# Designing a minibinder against a Shewanella orphan protein

The target is an orphan protein from Shewanella, or possibly one domain of it.

Target sequence: MKTLSAVITLSALMSFATFADESTLPPAPANDIAQLTEVCQQMASEDQVENAELKQYVLDCVNDQLTEMGYQTVKELN

Starting minibinder: SIPFEIQKAIVRIRRLLRKILDQGEPISEEQRRELEELIEVLVQLLHKALNGEIPEEEREEILEILKSIEEGVKSGEYLDKIPEWIRRLRRFVQ

Predicted structure:
Amino acid sequence: MKTLSAVITLSALMSFATFADESTLPPAPANDIAQLTEVCQQMASEDQVENAELKQYVLDCVNDQLTEMGYQTVKELN
Amino acid sequence: SIPFEIQKAIVRIRRLLRKILDQGEPISEEQRRELEELIEVLVQLLHKALNGEIPEEEREEILEILKSIEEGVKSGEYLDKIPEWIRRLRRFVQ
């Protein structure tokens, strides 16, 4: 009983080590966010994104890059 | 500016690659053509940037990465490795 219970418990703890949790990622440097924002704004202009969709387009574009770079995403941009 | 345009090309390439890798289908000819065009833009921009401001060792690394990306796109192989290669390039433009 003791040895089987200990093995099962240890296995469950090991399984928890492979979850994705954004709160453990570092925040992005402000300069990186600013540079990506300018890039994504230019892309929106080139892609003729309408004003009503502009904020969401730029936010999604920046956050896609932040995720790829290993940073927390942001909830809004200036 | 050249650094800004390089970053924009990188962002466009990564977004297209993510779409391709996530779709669960082989890359289409239209997607391949679009990716090749974006990579050609990046190549031209980096050649301009290399003309006087990048140490020789960094220049050689950039050129090897670009060669690997171009071959991977043309063959349709190694598409899943291109994101790491792009991440290495981003270091040089920051």

All structures and outcomes described here are computed predictions, and none has been measured.

## Design 1: Lys8→Thr

Lys8, on helix 1 of the binder, lies against target Val39 and Met43 and forms a salt bridge with Glu46. Substituting threonine is predicted to weaken binding, so the starting design remains the baseline. Thr8 keeps the hydrophobic contacts but is short and uncharged, and the lost pairing with Glu46 is the likely cost.

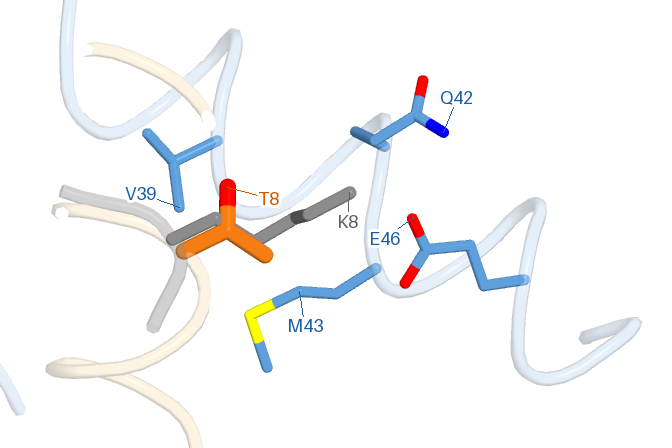
Lys8→Thr, with the old side chain gray, the new one orange, and target Val39, Gln42, Met43 and Glu46 blue. In every panel, a dashed line is a polar contact in that particular model; a bond that most other predictions lack is treated as absent in the text.

## Design 2: Phe4→Ile and Arg12→His

On helix 1, Phe4 covers target Glu38, Val39 and Gln42, while Arg12 touches target Met43 and pairs with Glu46 and Asp47. The substitutions are predicted to be neutral and are not kept. Ile4 meets the same partners, but His12 only grazes Met43. The binder shifts, and new contacts, including a hydrogen bond from its Lys8 to Gln42, may offset the lost salt bridges.

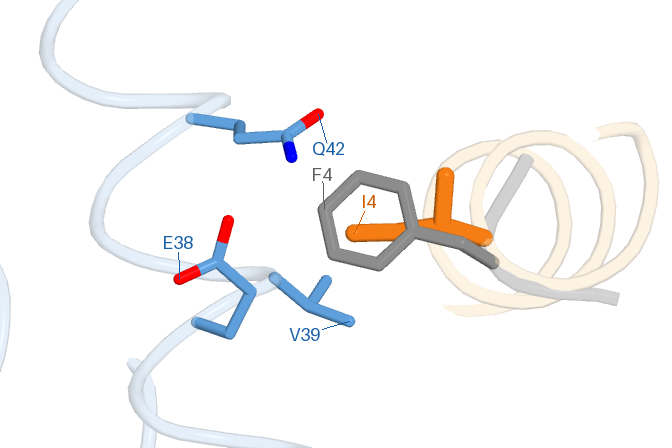
Phe4→Ile beside target Glu38, Val39 and Gln42.

## Design 3: Phe4→Trp and Lys8→Arg

Binder Phe4 and Lys8 share target Val39 and reach Glu38 and Glu46, respectively. Enlarging both is predicted to be deleterious. Trp4 and Arg8 converge on target Val39 and Gln42, leaving those glutamates behind. Arginine hydrogen-bonds to Gln42 instead, so preserving the charge does not preserve the salt bridge, which may explain part of the loss.

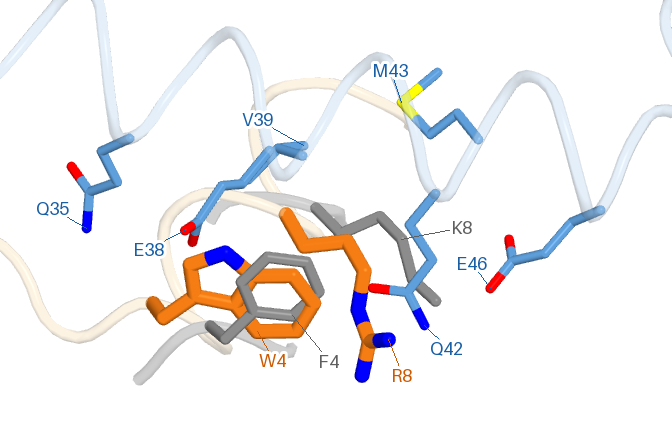
Phe4→Trp and Lys8→Arg near target Glu38, Val39, Gln42 and Glu46.

## Design 4: Phe4→Leu and Arg90→Pro

Phe4 rests on target Glu38, Val39 and Gln42; Arg90, on helix 4, hydrogen-bonds to target Gln65 and touches Met69. The pair is predicted to be neutral, and the baseline stands. Leu4 gives up Gln42, and Pro90 makes no lasting contact. In a shifted pose, binder Lys8 reaches Gln42 and binder Leu89 reaches Met69, perhaps compensating.

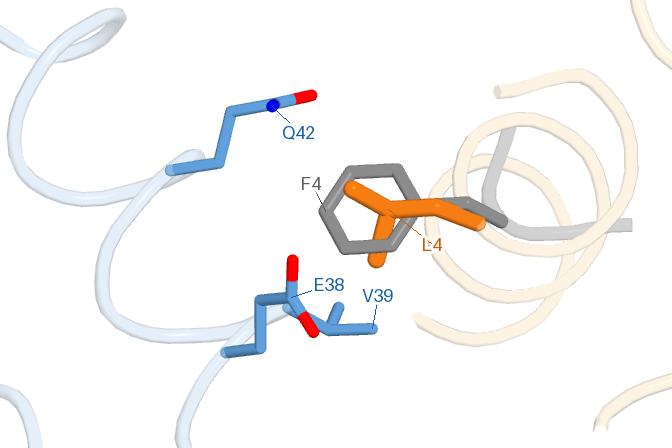
Phe4→Leu with target Glu38, Val39 and Gln42.

## Design 5: Arg12→Leu and Arg15→Val

Arg12 pairs with target Glu46 and Asp47, and Arg15, a turn further along, touches target Cys61 and pairs with Asp64. Making both hydrophobic is predicted to weaken binding greatly. The binder cannot be placed reliably, so its new contacts are unknown. Removing two positive charges opposite an acidic surface is a plausible cause.

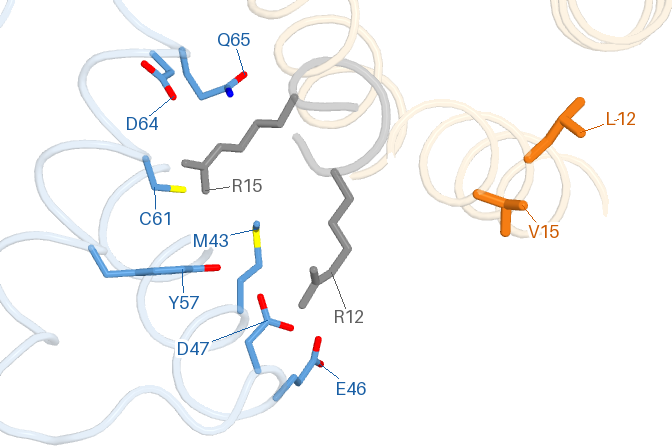
Arg12→Leu and Arg15→Val, overlaid in one pose with target Glu46, Asp47, Cys61 and Asp64.

## Design 6: Leu50→Glu

Leu50 sits in a binder loop without any persistent target contact. Glutamate is predicted to be beneficial, and this design becomes the baseline. Glu50 meets target Asp32 and Gln35, with a backbone hydrogen bond to the latter. Binder Gln7 also bonds to Gln35, while binder Arg18 and Arg90 lose their earlier partners. The added contacts may outweigh those losses and the repulsion from Asp32, though they give no clean explanation.

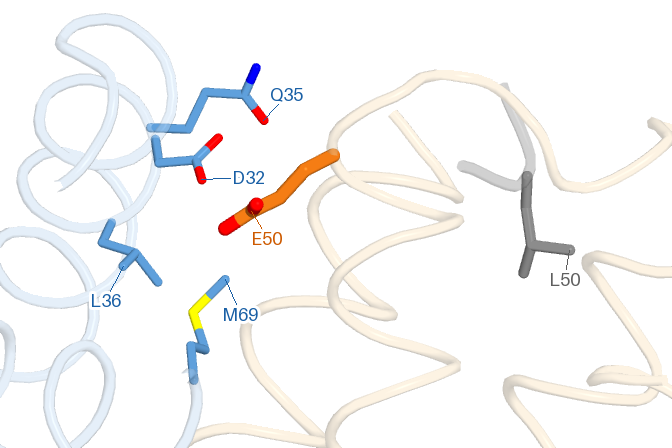
Leu50→Glu, overlaid in one pose with target Asp32, Gln35 and Leu36.

## Design 7: Arg14→Ile and Lys81→Gly

Arg14, on helix 1, pairs with target Glu68 and hydrogen-bonds to Gln65 and the Asp64 backbone. Lys81, on helix 4, has no regular partner on the target. The substitutions are predicted to strengthen binding, and both join the baseline. Ile14 simply leans on Glu68, and Gly81 stays off the interface. The contacts do not explain the gain, and neither substitution can be credited alone.

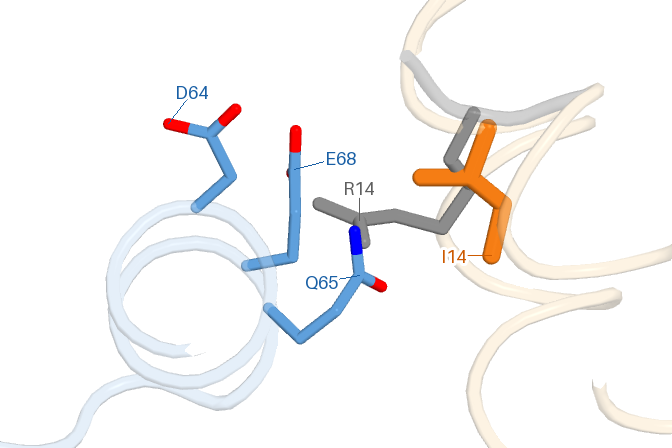
Arg14→Ile beside target Asp64, Gln65 and Glu68.

## Design 8: Gln7→Leu and Arg90→Val

Gln7, on helix 1, hydrogen-bonds to target Gln35, and Arg90 now bonds to the backbone of target Glu68. Replacing both is predicted to be beneficial, and the pair is carried forward. Leu7 settles against target Gln35 and Val39, and Val90 against target Glu68 and Met69. Covering nonpolar surface probably repays the loss of hydrogen bonds that water can readily replace.

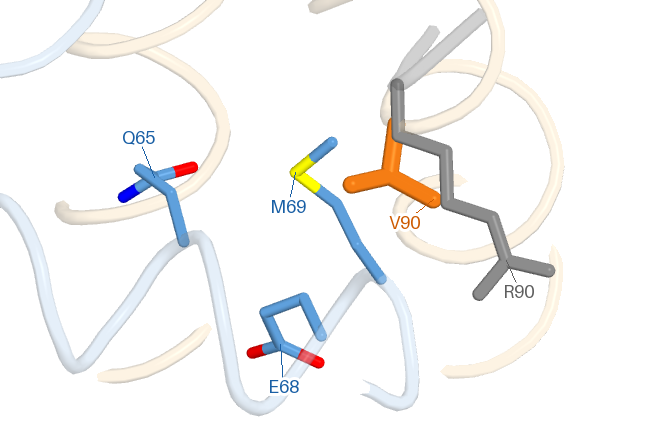
Arg90→Val beside target Gln65, Glu68 and Met69.

## Design 9: Leu7→Phe and Arg15→Val

Leu7 contacts target Gln35 and Val39, while Arg15 engages target Cys61 and Asp64. This design is predicted to be strongly deleterious. The binder moves, Phe7 trades Val39 for target Leu36, and Val15 lands on target Met43 and Gln65. Both designs containing Val15 fare badly, suggesting that arginine matters here, although neither isolates it.

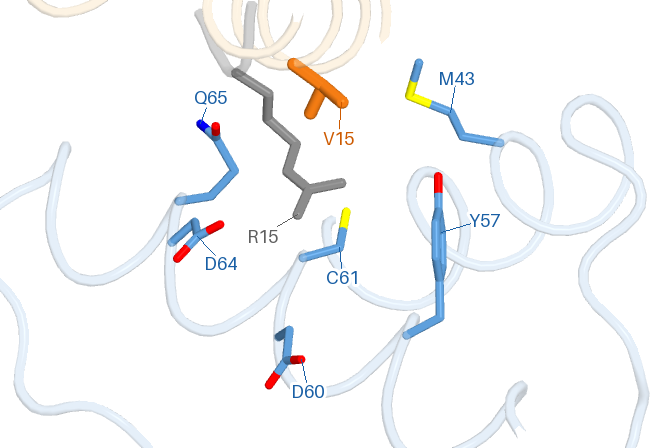
Arg15→Val among target Met43, Cys61, Asp64 and Gln65.

## Design 10: Val11→Gln and Val90→His

Val11, on helix 1, nestles among target Val39, Met43 and Gln65; Val90 lies against target Glu68 and Met69. The substitutions are predicted to weaken binding sharply. The pose changes, Gln11 exchanges Met43 for target Leu36, and His90 disengages. Larger, more polar side chains probably fit poorly at one or both sites.

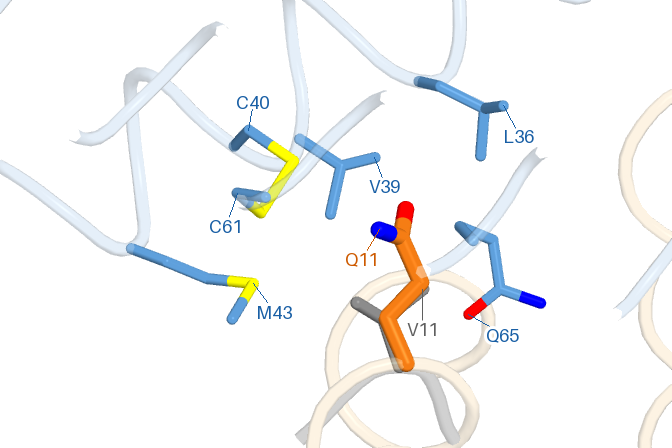
Val11→Gln among target Leu36, Val39, Met43 and Gln65.

## Design 11: Arg12→Ala and Ile14→Arg

Arg12 bonds to the backbone of target Met43 and pairs with Glu46 and Asp47, whereas Ile14 only brushes target Gln65 and Glu68. The exchange is predicted to be highly deleterious. Ala12 scarcely reaches Met43, and Arg14 touches Glu68 without a salt bridge. Net charge is unchanged, so the placement of the arginine appears to matter.

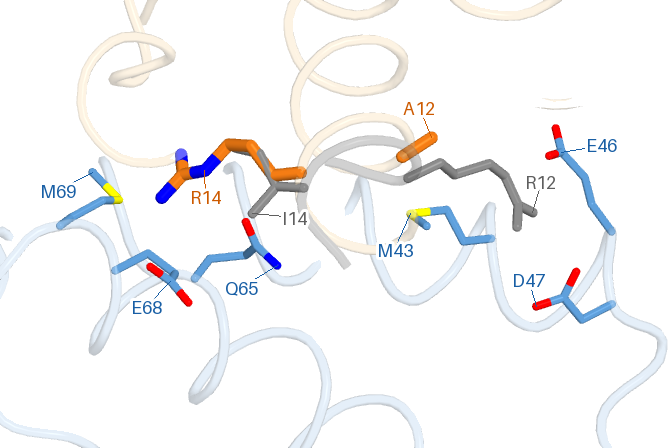
Arg12→Ala and Ile14→Arg with target Met43, Glu46, Asp47 and Glu68.

## Design 12: Arg18→Trp and Val90→His

Arg18, on helix 1, forms a salt bridge with target Glu68, and Val90 contacts target Glu68 and Met69. The pair is predicted to weaken binding greatly. Trp18 lies across target Asp64 and Glu68, while His90 hydrogen-bonds to target Gln65 but leaves Met69. Covering acidic groups without a countercharge may be costly, as may losing the methionine contact.

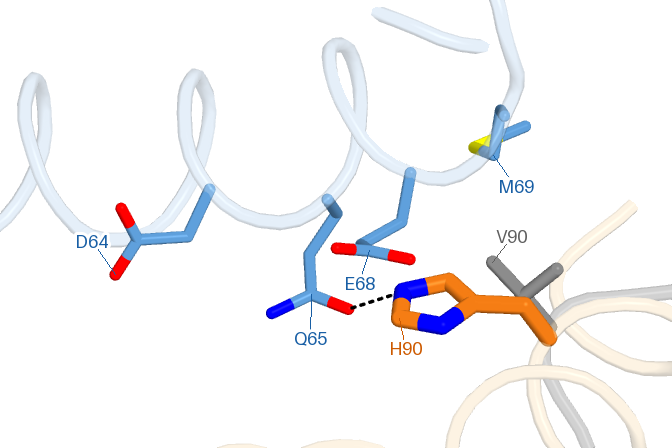
Val90→His near target Gln65, Glu68 and Met69.

## Design 13: Leu7→Tyr and Ile86→Arg

Leu7 sits against target Gln35 and Val39, and Ile86, on helix 4, against target Glu68. These substitutions are predicted to be strongly deleterious. Tyr7 adds target Leu36, but the binder shifts, and its Arg86 and Val90 both lose touch with the target. Either substitution could be dislodging this stretch of helix 4.

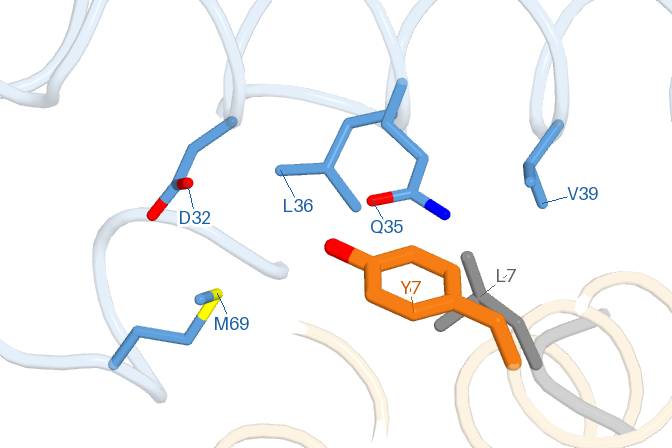
Leu7→Tyr beside target Gln35, Leu36 and Val39.

## Design 14: Ile14→Arg and Val90→Arg

Ile14 lightly contacts target Gln65 and Glu68, and Val90 covers target Glu68 and Met69. Restoring both starting arginines is predicted to weaken binding. Arg14 regains its Gln65 hydrogen bond and Glu68 salt bridge, while Arg90 touches only Met69. Those polar interactions may not repay the cost of ordering and desolvating long, charged side chains.

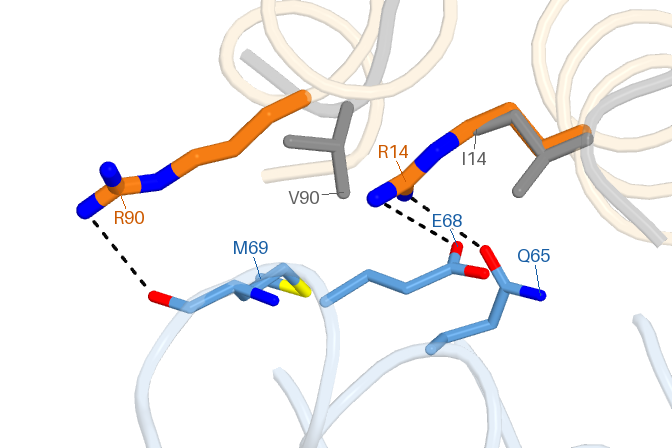
Ile14→Arg and Val90→Arg around target Gln65, Glu68 and Met69.

## Design 15: Leu7→Phe and Lys8→Glu

Leu7 touches target Gln35 and Val39; Lys8 runs along target Val39, Gln42 and Met43 to pair with Glu46. The design is predicted to be deleterious. Phe7 again moves from Val39 to target Leu36, and Glu8 retains only Val39. The charge reversal probably turns attraction to Glu46 into repulsion, though the ring may contribute too.

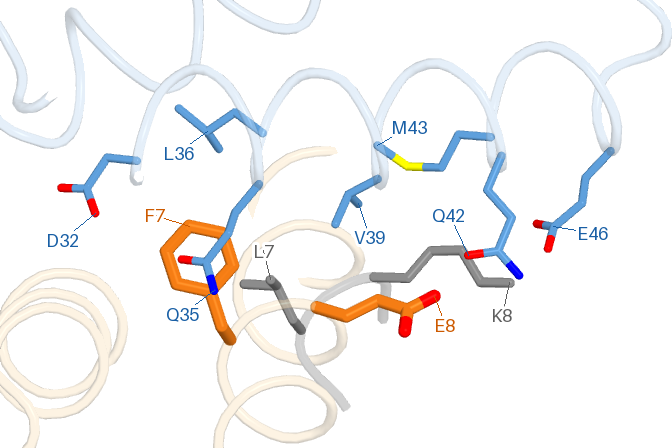
Leu7→Phe and Lys8→Glu with target Gln35, Leu36, Val39 and Glu46.

## Design 16: Val11→Thr

Val11 occupies the space between target Val39, Met43 and Gln65. Threonine is predicted to be neutral, and valine stays. Thr11 keeps Met43 and Gln65 in a shifted pose that brings binder Leu46 and His47 to target Met69. Threonine shares valine's branched shape, which may make its hydroxyl tolerable.

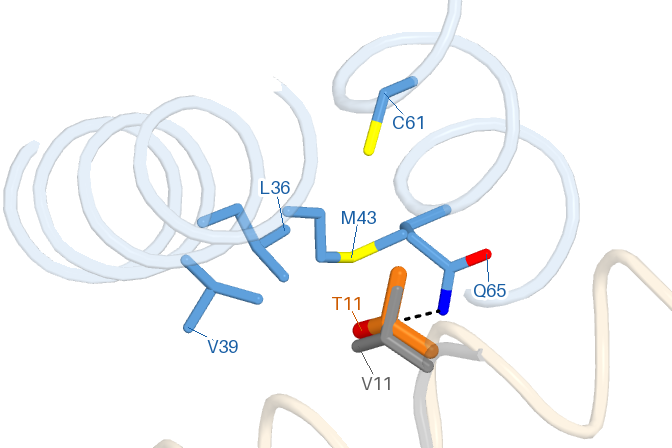
Val11→Thr among target Val39, Met43 and Gln65.

## Design 17: Val93→Thr

Val93, in the binder's terminal loop, contacts target Leu36 and Met69. The substitution is predicted to be neutral and is not adopted. Thr93 only skims Met69, and binder Ile86 leaves target Glu68, suggesting that these contacts contribute little.

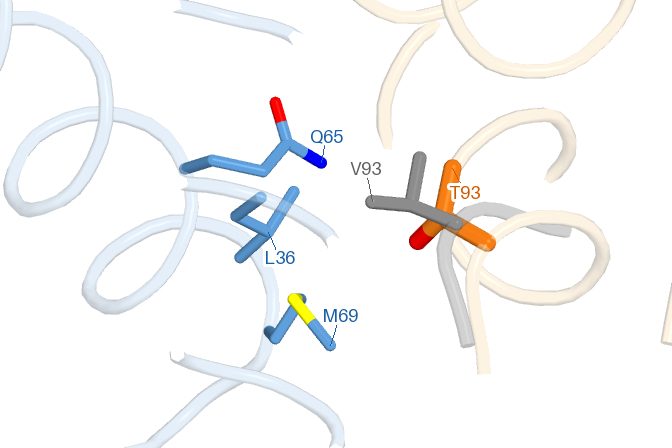
Val93→Thr near target Leu36, Gln65 and Met69.

## Design 18: Leu7→Phe and Val11→Ala

Binder Leu7 and Val11 both touch target Val39, with Val11 also reaching Met43 and Gln65. Enlarging one and shrinking the other is predicted to weaken binding severely. Phe7 adds target Leu36, but Ala11 holds only Gln65, now with a backbone hydrogen bond, and binder Val90 loses its partners. The added ring apparently cannot make up for the lost packing.

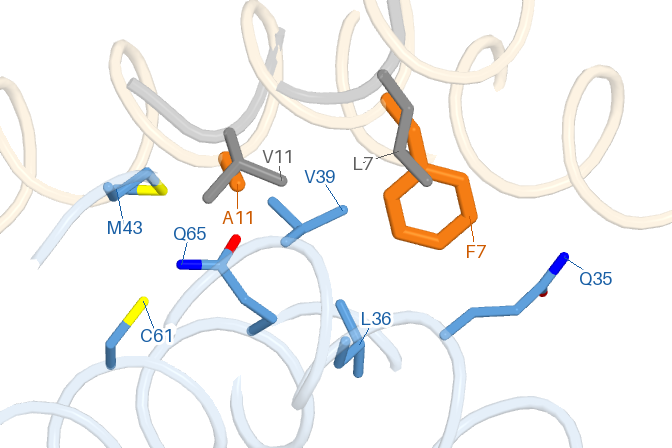
Leu7→Phe and Val11→Ala with target Leu36, Val39, Met43 and Gln65.

## Design 19: Val11→Asn

Only Val11 changes here, at its site among target Val39, Met43 and Gln65. Asparagine is predicted to be strongly deleterious. Asn11 keeps Met43 and Gln65 in a shifted pose, much as threonine does, but binder Val90 now loses target Met69 as well as Glu68. The contacts explain the difference only partly; an amide is probably harder to bury and a poorer match for valine's shape.

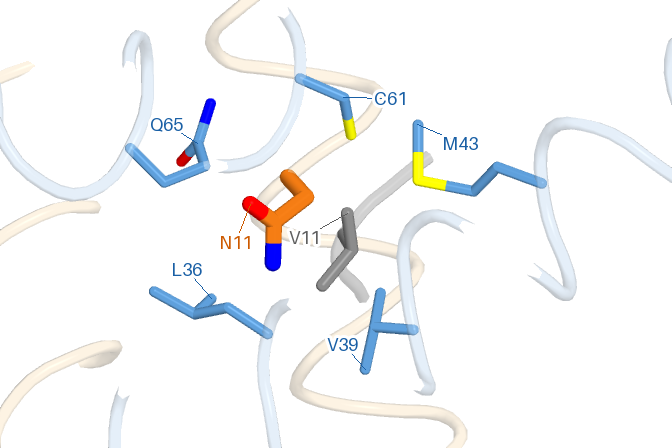
Val11→Asn among target Val39, Met43 and Gln65.

## The final design: Gln7→Leu, Arg14→Ile, Leu50→Glu, Lys81→Gly and Arg90→Val

Design 8 is the best overall. It is predicted to bind far better than the starting design, and its interface is modelled with confidence.

Final sequence: SIPFEILKAIVRIIRLLRKILDQGEPISEEQRRELEELIEVLVQLLHKAENGEIPEEEREEILEILKSIEEGVKSGEYLDGIPEWIRRLVRFVQ

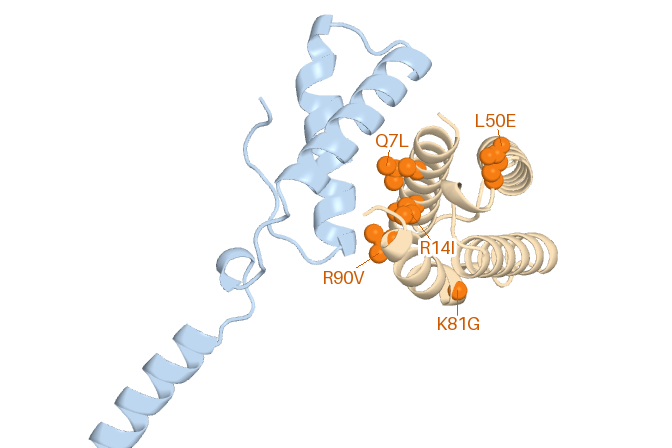
The whole final complex, with the target pale blue, the binder pale orange and the substituted side chains as orange spheres.

## What the target wants from a binder

The predictions favor compact hydrophobic side chains on helix 1: Leu7 against target Gln35 and Val39, and Val11 among target Val39, Met43 and Gln65. Position 11 tolerates threonine but not asparagine, while Phe4 appears replaceable by isoleucine or leucine. On helix 4, Val90 and Ile86 suit the surface around target Glu68 and Met69.

They also favor well-placed positive charges: binder Lys8 for target Glu46, Arg12 for Glu46 and Asp47, Arg15 for Asp64, and Arg18 for Glu68. Only Lys8 is tested alone, and one shifted design accommodates His12. Glu50 helps when introduced, as does the combination of Ile14 and Gly81, though none is a main contact in the final model.

The predictions disfavor removing or reversing the charge at binder position 8 and restoring arginines at both 14 and 90. Designs with an aromatic ring at 7, valine at 15 or histidine at 90 also fare poorly, although each carries a second substitution that may share the blame.